Editing a minibinder against a myxococcal 5-formyltetrahydrofolate cyclo-ligase

The binder covered a patch on 5-formyltetrahydrofolate cyclo-ligase from Myxococcia, where helical residues early in the target's chain met a loop near its far end. This surface mixed aromatic and aliphatic side chains with charged ones, and the 90-residue minibinder laid its third helix across it. Every structure and every effect on binding described here was computed, and none was measured.

Target sequence: MTFCVEFCLFQDKAPCVERCIHPNQRNRRFYMDIDVKGAKDALRQEMMTRRASISPEEATQAGLAICDQLAQLSYPREVVCSLYWSIKREIDAQPMLSFFAQRGATLCLPVTVSGTAPLLFRRWAPGDPLVKGGFGTRIPEASAPEMIPNVMIVPLLAFTRRGGRLGYGKGHFDRTIQGLRARGDVLVVGVAYAFQEVEVLPLEQTDEPLDWILTPQNMFNCRGEEEGGM

Starting binder: QIEDEYEQFVRDLEALARALRFDPRELERLLEKAWREDFQELFRRLRELRESGEGGEEEIRRVEQRIKNYMAINHYAISVKIFENYERNQ

Here is the predicted structure of the unmutated complex.
């Protein structure tokens, strides 16, 4: 019950007991009357509603515009780039796939292993066959070599300029980014429409921020020298 | 009605801000920004739909649901700012 002391300063407004249910989530203790899950669901729903108004042509133009910004980033000498196969009016990944292929990058696509495991990555190049994967995804054939990416292009539903992201709620990318960063350097780039920016995200506990977020109009360096240890 | 829910959403944040000694001018700025960016156009659209009857009850419900979503989003975002300010001043 020690975690309720600050809410007990609310004489007229503080049923403190329910605010103390989760003592290992200190930041969330102060906000338990705030429906975090409800706020996340509302934000996902709103962002999907707004994204649904994007035409296929607009999604492709967004992908092309992001390629101009991708050209401004610094890359390792030998790029192994993970991209995604676009769904539901996500920014069209095809221009970005071409961008990296033309620069000699090895490409890979994420493969869902199970609901709790990090993503696996399998090599894929334009023209290679794709098969049905989990959650409506398209994935490389099982015979395709496994890869470890050093550049990840990540879709999202909402973001902050500091690199917070809201995904579809399955957590696969979050676990994967954490694992890859524990193994070595990886450049993690979120791609989004400008309308997906928010000032405050309802966040899970220890999501690592993205390194960059690119919109068709802007580049956001999320790690900065002070945070990223240039 | 959704207008009553919006007024209650504002009153709830005003009460929280007062309880935690958040600057009422800053709260007004946050609520004005939320109105301008998230609510104003949706309420304008809702009035048009009610006056014209166009789109029927389904379109009215979709607009009302978007307003409810933005209330949940802004309640979270503004409450976080109020609590962070309170913690900073302890």
């Amino acid at each position: 019950m020690t975690f309720c002391v600050e809410f007990c300063l609310f004489q007229d407004k503080a049923p403190c007991v329910e605010r103390c249910i989760h003592p290992n989530q200190r930041n969330r203790r102060f906000y338990m009357d705030i429906d975090v899950k409800g706020a996340k669901d509302a934000l996902r729903q709103e962002m999907m509603t707004r994204r649904a108004s994007i035409s296929p042509e607009e999604a492709t133009q967004a992908g092309l515009a992001i390629c101009d910004q991708l050209a401004q980033l610094s890359y390792p000498r030998e790029v192994v780039c993970s991209l995604y196969w676009s769904i539901k009016r996500e920014i069209d990944a095809q221009p970005m796939l071409s961008f990296f292929a033309q620069r000699g990058a090895t490409l890979c696509l994420p493969v869902t292993v199970s609901g709790t495991a990090p993503l696996l990555f399998r090599r894929w190049a334009p023209g290679d066959p794709l098969v049905k994967g989990g959650f409506g995804t398209r994935i490389p054939e099982a015979s395709a070599p496994e890869m470890i990416p050093n550049v990840m292009i990540v879709p999202l539903l909402a973001f902050t300029r500091r690199g917070g992201r809201l995904g579809y709620g399955k957590g696969h990318f979050d676990r994967t980014i954490q694992g890859l960063r524990a193994r070595g350097d990886v450049l993690v780039v979120g791609v989004a429409y400008a309308f997906q920016e928010v000032e405050v995200l309802p966040l899970e506990q220890t999501d690592e921020p993205l390194d960059w977020i690119l919109t068709p109009q802007n580049m956001f360096n999320c790690r900065g020298e002070e945070e990223g240890g240039m | 009605q959704i207008e009553d829910e919006y007024e209650q959403f504002v009153r709830d944040l005003e009460a929280l801000a007062r309880a935690l000694r958040f600057d009422p001018r800053e709260l007004e700025r946050l609520l004005e920004k939320a109105w301008r960016e998230d609510f104003q156009e949706l309420f304008r659209r809702l009035r048009e739909l009610r006056e014209s009857g166009e789109g029927g009850e389904e379109e009215i419900r979709r607009v009302e649901q978007r307003i409810k979503n933005y209330m949940a989003i802004n309640h979270y975002a503004i409450s976080v700012k109020i609590f962070e300010n309170y913690e900073r001043n302890q």

Each candidate was made by editing the best design so far, called the incumbent, and was then compared with it. All edits were to the binder.

1. The first candidate was A15N/A72F/I73W/F83L. A15, in helix 1, had no lasting contact with the target. In helix 3, A72 grazed target A39 and A42, I73 rested on target A42 and L43, and F83 lay against target F30, Y31 and I34. Predicted binding was far weaker than in the incumbent, and no reliable pose emerged. Two large aromatic rings may have crowded the target helix, although no single edit could be blamed.

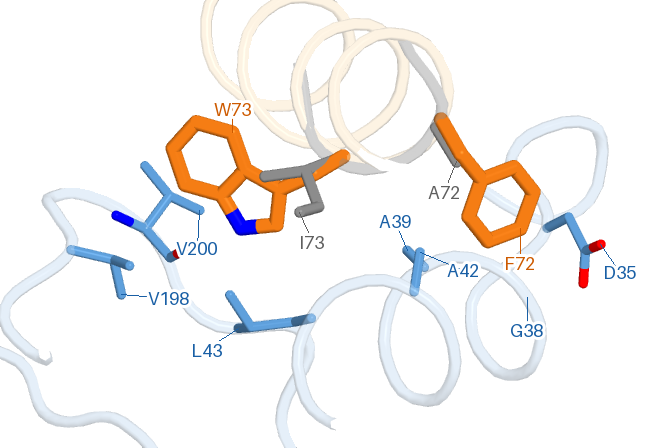
I73W and A72F laid onto the earlier pose near target A39, A42 and L43, with old side chains gray, new ones orange and target residues blue. Dashes in these pictures mark polar contacts in a single prediction; the text follows the consensus of the predictions, so the two can differ.

2. A15K placed a positive charge at the same noncontacting position in helix 1. It was predicted to be an affinity-neutral edit, and the starting design remained the incumbent. The binder moved somewhat, but K15 found no regular partner either, which probably explained the lack of effect.

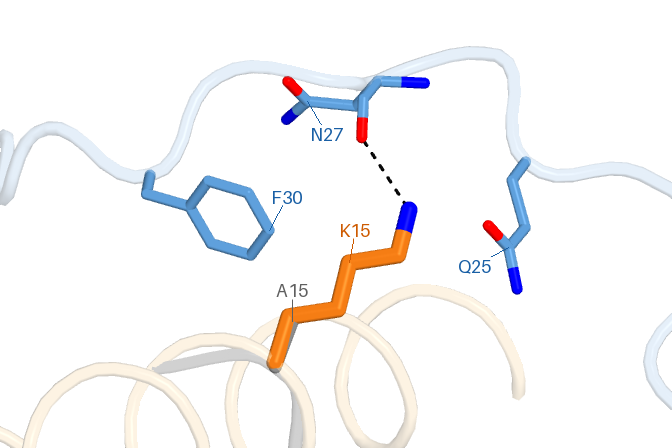
A15K near target Q25, N27 and F30, with the old binder laid onto the new pose.

3. In L16K/E57A/Y70G/A72K, neither L16 in helix 1 nor E57 in helix 3 had engaged the target. Y70 had leaned on target E46 and hydrogen-bonded to it, while A72 had grazed target A39 and A42. Once these edits were introduced, the modelled interaction strengthened, and this candidate became the incumbent. In an adjusted pose, K16 lay against target F30 and K72 against target A42, while A57 and G70 made no stable contact. Binder D38, in helix 2, gained a salt bridge to target R50. Removing the tyrosine may have let the helices settle differently, but the credit belonged to the edits as a group.

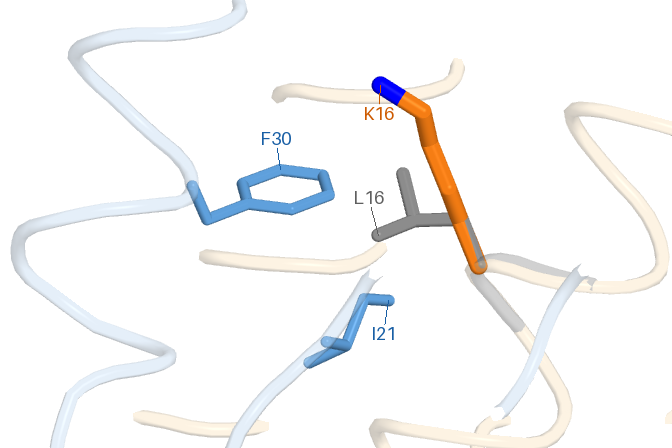
L16K near target I21 and F30, with the old binder laid onto the new pose.

4. F83I replaced the helix 3 phenylalanine, which now lay against target F30 and Y31. According to the prediction, this variant bound better than the incumbent, and it was carried forward. The binder repositioned, and I83 touched the same target residues. Their identity therefore did not explain the gain, although the compact, branched side chain may have fitted the aromatic pair more closely.

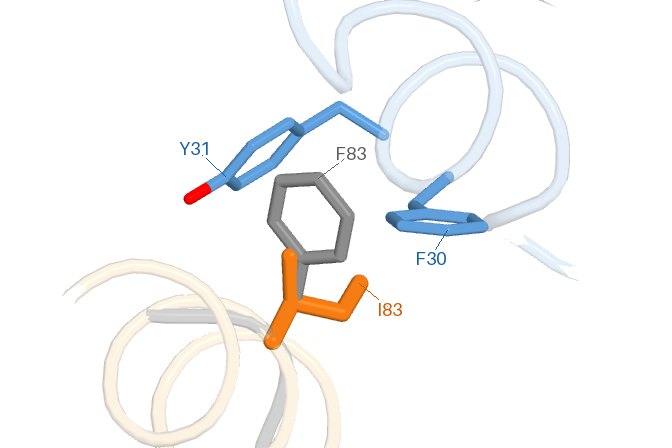
F83I beside target F30 and Y31, with the old binder laid onto the new pose.

5. N85E added a negative charge late in helix 3, where N85 had no lasting target contact. Computed binding was about as strong as in the incumbent, which was retained. Despite some movement of the binder, E85 also stayed clear of the target and apparently had nothing to attract or repel.

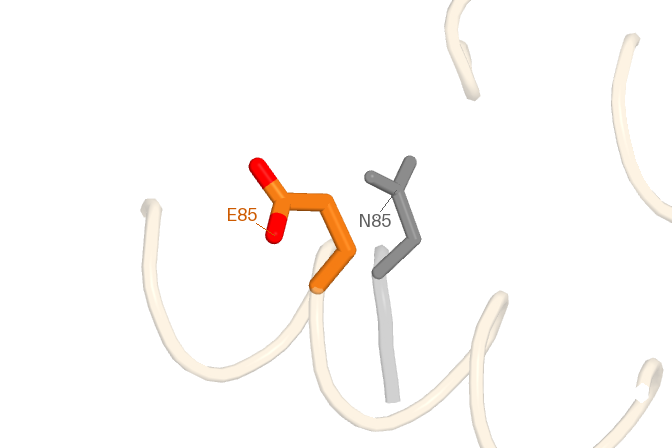
N85E, with no target residue close enough to be drawn.

6. Next came L20V/R66W/V80P/K81N. L20, in helix 1, brushed target F30. In helix 3, R66 formed a salt bridge with target E46 and rested on target T49, close to the like charge of target R50. V80 touched target V200, and K81 paired with target E199. The combination was predicted to reduce affinity severely, and the complex could not be modelled with confidence. Loss of the charge pairs was a plausible cause, as was a proline interrupting the helix's backbone hydrogen bonds.

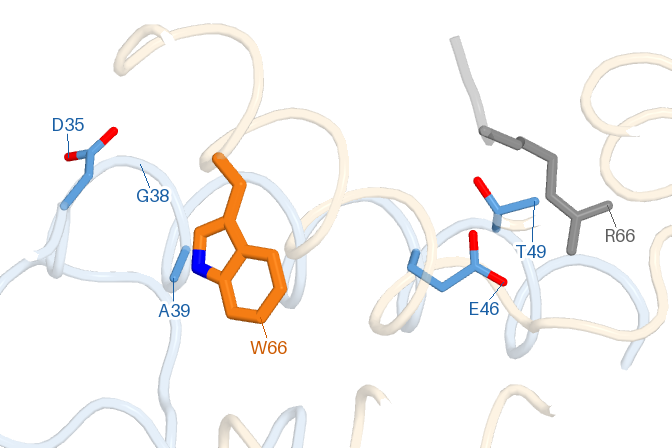
R66W laid onto the earlier pose near target E46 and T49.

7. R66G/K72E/Y86R/E87P ranged along helix 3. R66 had paired with target E46, K72 had rested on target A42, Y86 had lain against target F30, and E87 had hydrogen-bonded to target Y31. With these edits, the predicted interaction weakened greatly, leaving no dependable pose. Glycine and proline both tend to destabilize helices, and the edits also removed or reversed charges, so several causes were possible.

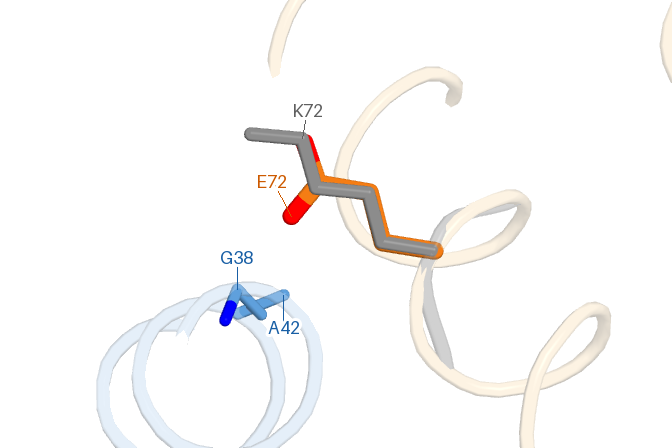
K72E laid onto the earlier pose near target G38 and A42.

8. E28R reversed a charge in helix 2, at a residue that had not engaged the target. The variant was predicted to bind much as the incumbent did and was not kept. R28 stayed away from the target, but the pose changed. Binder K16, whose contact with target F30 had lapsed in the incumbent, touched it again and hydrogen-bonded to its backbone. Binder L20 reached target N27, while I83 left target F30. These gains and losses may have cancelled.

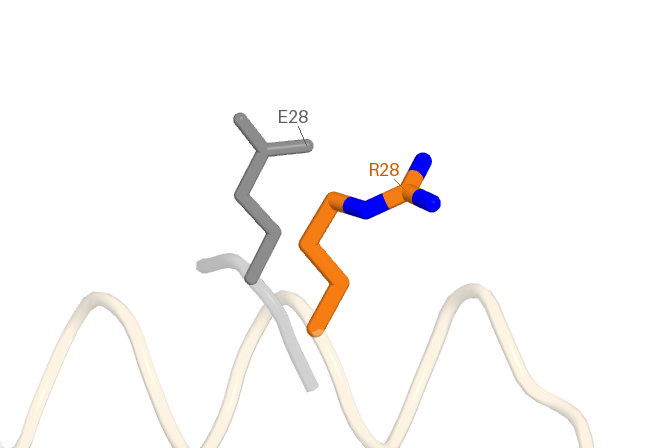
E28R, with no target residue near enough to be shown.

9. A19L/L20M/E84S/Q90R edited the margins of the interface. A19, in helix 1, had no regular partner. L20, E84 and the terminal Q90 made only glancing contact with target F30, Y31 and R26, respectively. Modelled binding was much weaker than in the incumbent. L19 met target R26, while M20, S84 and R90 held no contact. The binder moved, bringing its E3 against target T2 and its F43 against target V5. The larger residue at 19 may have displaced it, but the contacts did not clearly account for so large a loss.

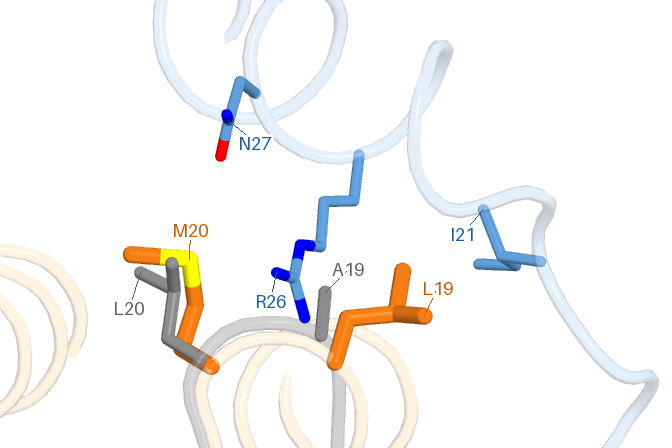
A19L and L20M near target I21, R26 and N27, with the old binder laid onto the new pose.

10. Y76F removed the hydroxyl from a helix 3 ring nestled among target I34, V36, A39, V200 and P202. The edit was computed to be roughly affinity-neutral, and the incumbent kept its tyrosine. With some repositioning, F76 lost target V36, retained the others and reached target F7 and L201. This suggested that the hydrophobic pocket had little need of the hydroxyl.

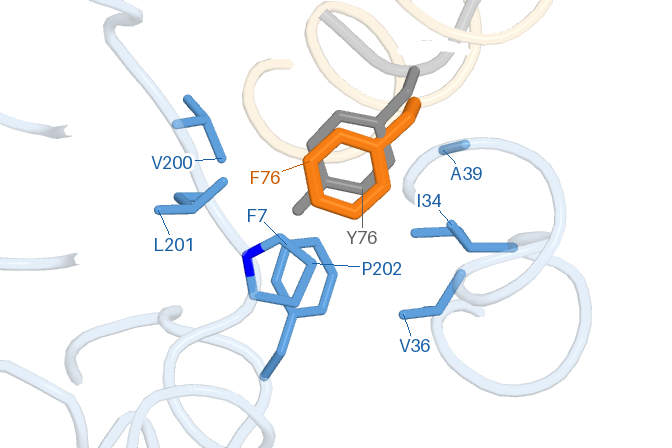
Y76F among target F7, I34, V36, A39, V200, L201 and P202.

11. N69E/Y76F/I83N/E87L combined that edit with others in helix 3. N69 had touched target A42 and hydrogen-bonded to target Q45, Y76 had filled the pocket, I83 had rested on target F30 and Y31, and E87 had bonded to target Y31. Once the edits were made, the expected interaction weakened sharply. The binder took a different pose altogether, with F76 against target Q94, L97, S98, W124 and P126, and L87 against target E57. E69 and N83 had no stable partners. Since Y76F alone was tolerated, the other edits probably loosened the original site, perhaps by making position 83 polar and removing hydrogen bonds.

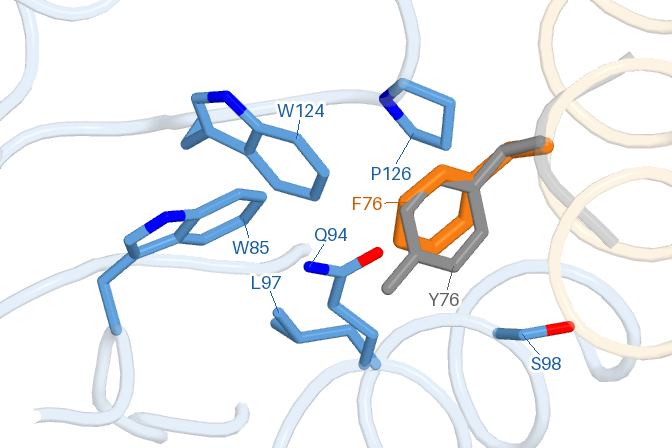
Y76F near target Q94, L97, S98, W124 and P126, with the old binder laid onto the new pose.

12. R66K/N69D/K81Q/I83L altered the helix 3 residues that paired with target E46, bonded to target Q45, paired with target E199 and lay against target F30 and Y31, respectively. By prediction, it bound far worse than the incumbent, and no trustworthy pose was found. The side chains resembled those they replaced, but D69 added a negative charge near target E46 and Q81 gave up a salt bridge. Several modest penalties may have accumulated.

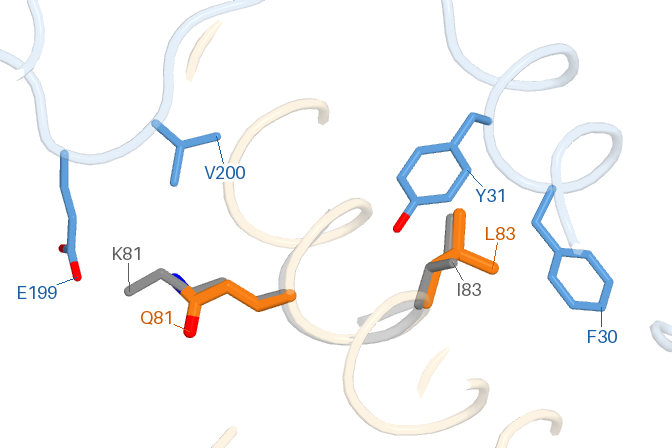
I83L and K81Q laid onto the earlier pose near target F30, Y31, E199 and V200.

13. S79D/E84G/Y86F/E87T changed the later turns of helix 3. S79 had touched target I34, E84 had brushed target Y31, Y86 had rested on target F30, and E87 had hydrogen-bonded to target Y31. Predicted binding fell far below the incumbent's. In the altered pose, D79 still met target I34, G84 lost contact, F86 moved to target N27, and T87 only grazed target Y31. Binder V80 also left target V200. A charge against isoleucine, a more flexible helix and the lost hydrogen bond could each have contributed.

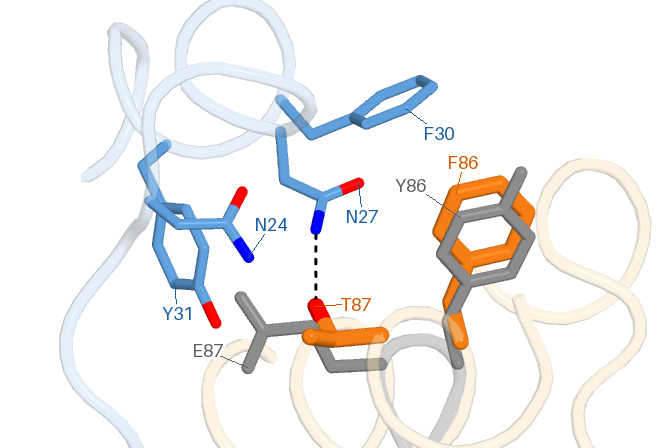
Y86F and E87T near target N27, F30 and Y31, with the old binder laid onto the new pose.

14. R66L changed only the arginine that paired with target E46 and rested on target T49. It was predicted to be a strongly affinity-reducing edit. L66 held no target contact, and as the binder moved, its D38 lost the salt bridge to target R50 and its Y76 left target V36. The arginine had apparently helped to position the wider interface, which a shorter, uncharged leucine could not do.

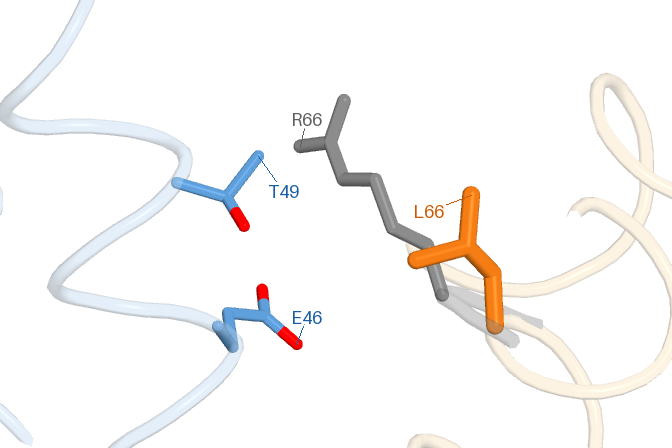
R66L near target E46 and T49.

15. R66N put a polar amide in place of the same salt-bridging arginine. The computed interaction again weakened greatly. N66 did not engage the target, and the binder was displaced. Its K72 gained contact with target G38, but its D38 parted from target R50 and its A77 from target V200. Polarity alone seemed insufficient, since asparagine, like leucine, lacked the reach and charge to pair with target E46.

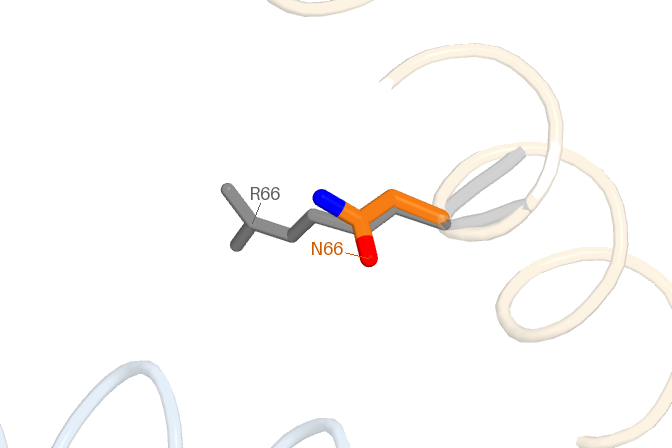
R66N with the old binder laid onto the new pose and no target residue close enough to be drawn.

16. E84H exchanged the helix 3 glutamate that skimmed target Y31 for histidine. According to the prediction, the variant bound about as well as the incumbent, which stayed in place. The pose adjusted, and H84 touched target Y31 just as lightly, suggesting that the acidic group had contributed little.

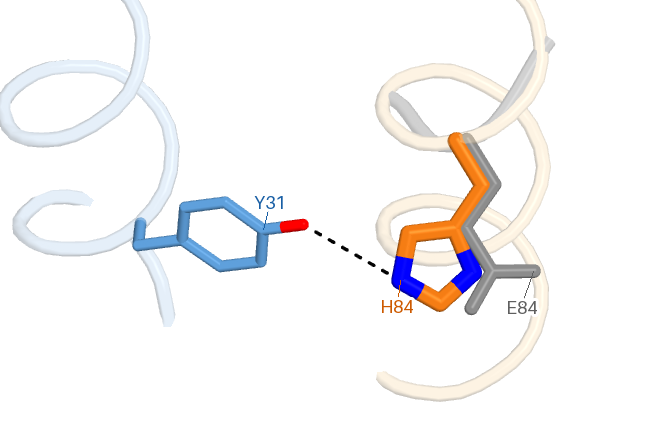
E84H beside target Y31, with the old binder laid onto the new pose.

17. In A19K/D38F/I83V/E87Q, A19 had been free of the target and D38 had paired with target R50. I83 had lain against target F30 and Y31, and E87 had hydrogen-bonded to target Y31. Predicted binding was far weaker than in the incumbent, with no reliable pose. Phenylalanine could not preserve the salt bridge, and valine offered the aromatic pair less surface, but these effects were not separated from those of the other edits.

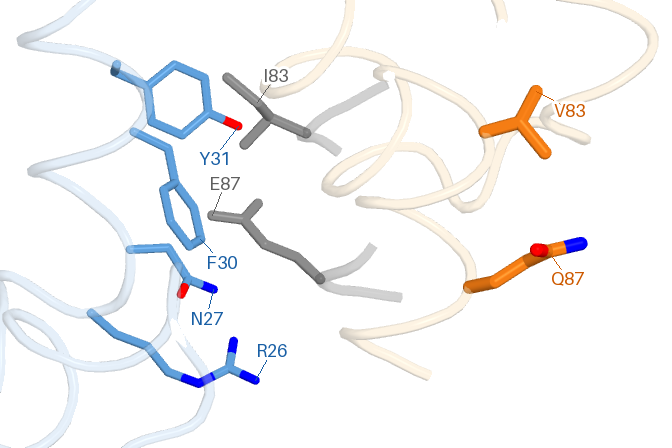
I83V and E87Q laid onto the earlier pose near target R26, N27, F30 and Y31.

The best design overall was candidate 4, which carried L16K/E57A/Y70G/A72K/F83I. It was predicted to bind far better than the starting design, and its interface was modelled with confidence.

Final binder: QIEDEYEQFVRDLEAKARALRFDPRELERLLEKAWREDFQELFRRLRELRESGEGGAEEIRRVEQRIKNGMKINHYAISVKIIENYERNQ

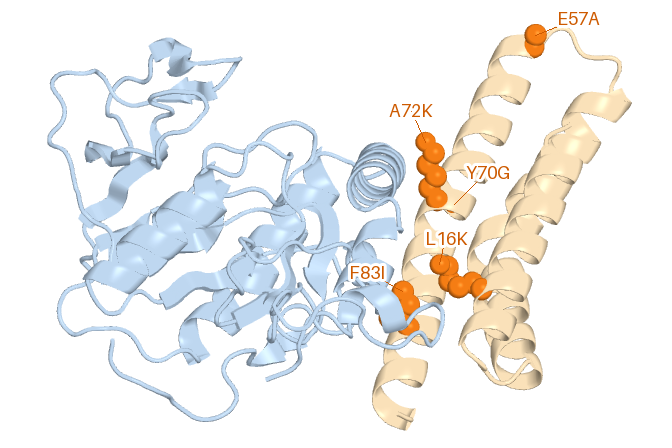
The final complex, with the target pale blue, the binder pale orange and side chains that differ from the start shown as orange spheres.

For this target, the predictions favored a helix with a hydrophobic contact strip flanked by charged partners. The ring at binder position 76 could be tyrosine or phenylalanine. Around it, binder I73 covered target A42, L43 and E46, A77 and V80 met target V200, and the small S79 touched target I34. Against target F30 and Y31, isoleucine was preferred to phenylalanine at binder position 83, with Y86 and the hydrogen-bonding E87 alongside.

The clearest polar preference was for the long, positive side chain of binder R66, opposite target E46. The best design also paired binder D38 with target R50 and K81 with target E199, while N69 bonded to target Q45 and K72 rested on target A42. None of these last four was tested alone. Binder positions 15, 28, 84 and 85 tolerated the single edits tried, without predicted benefit.

The predictions argued most directly against leucine or asparagine at binder position 66. On the weaker evidence of combined edits, they also disfavored bulky rings at 72 and 73, proline late in helix 3, acids at 69 or 79, a polar residue at 83, and the loss of salt bridges along the interface's edge.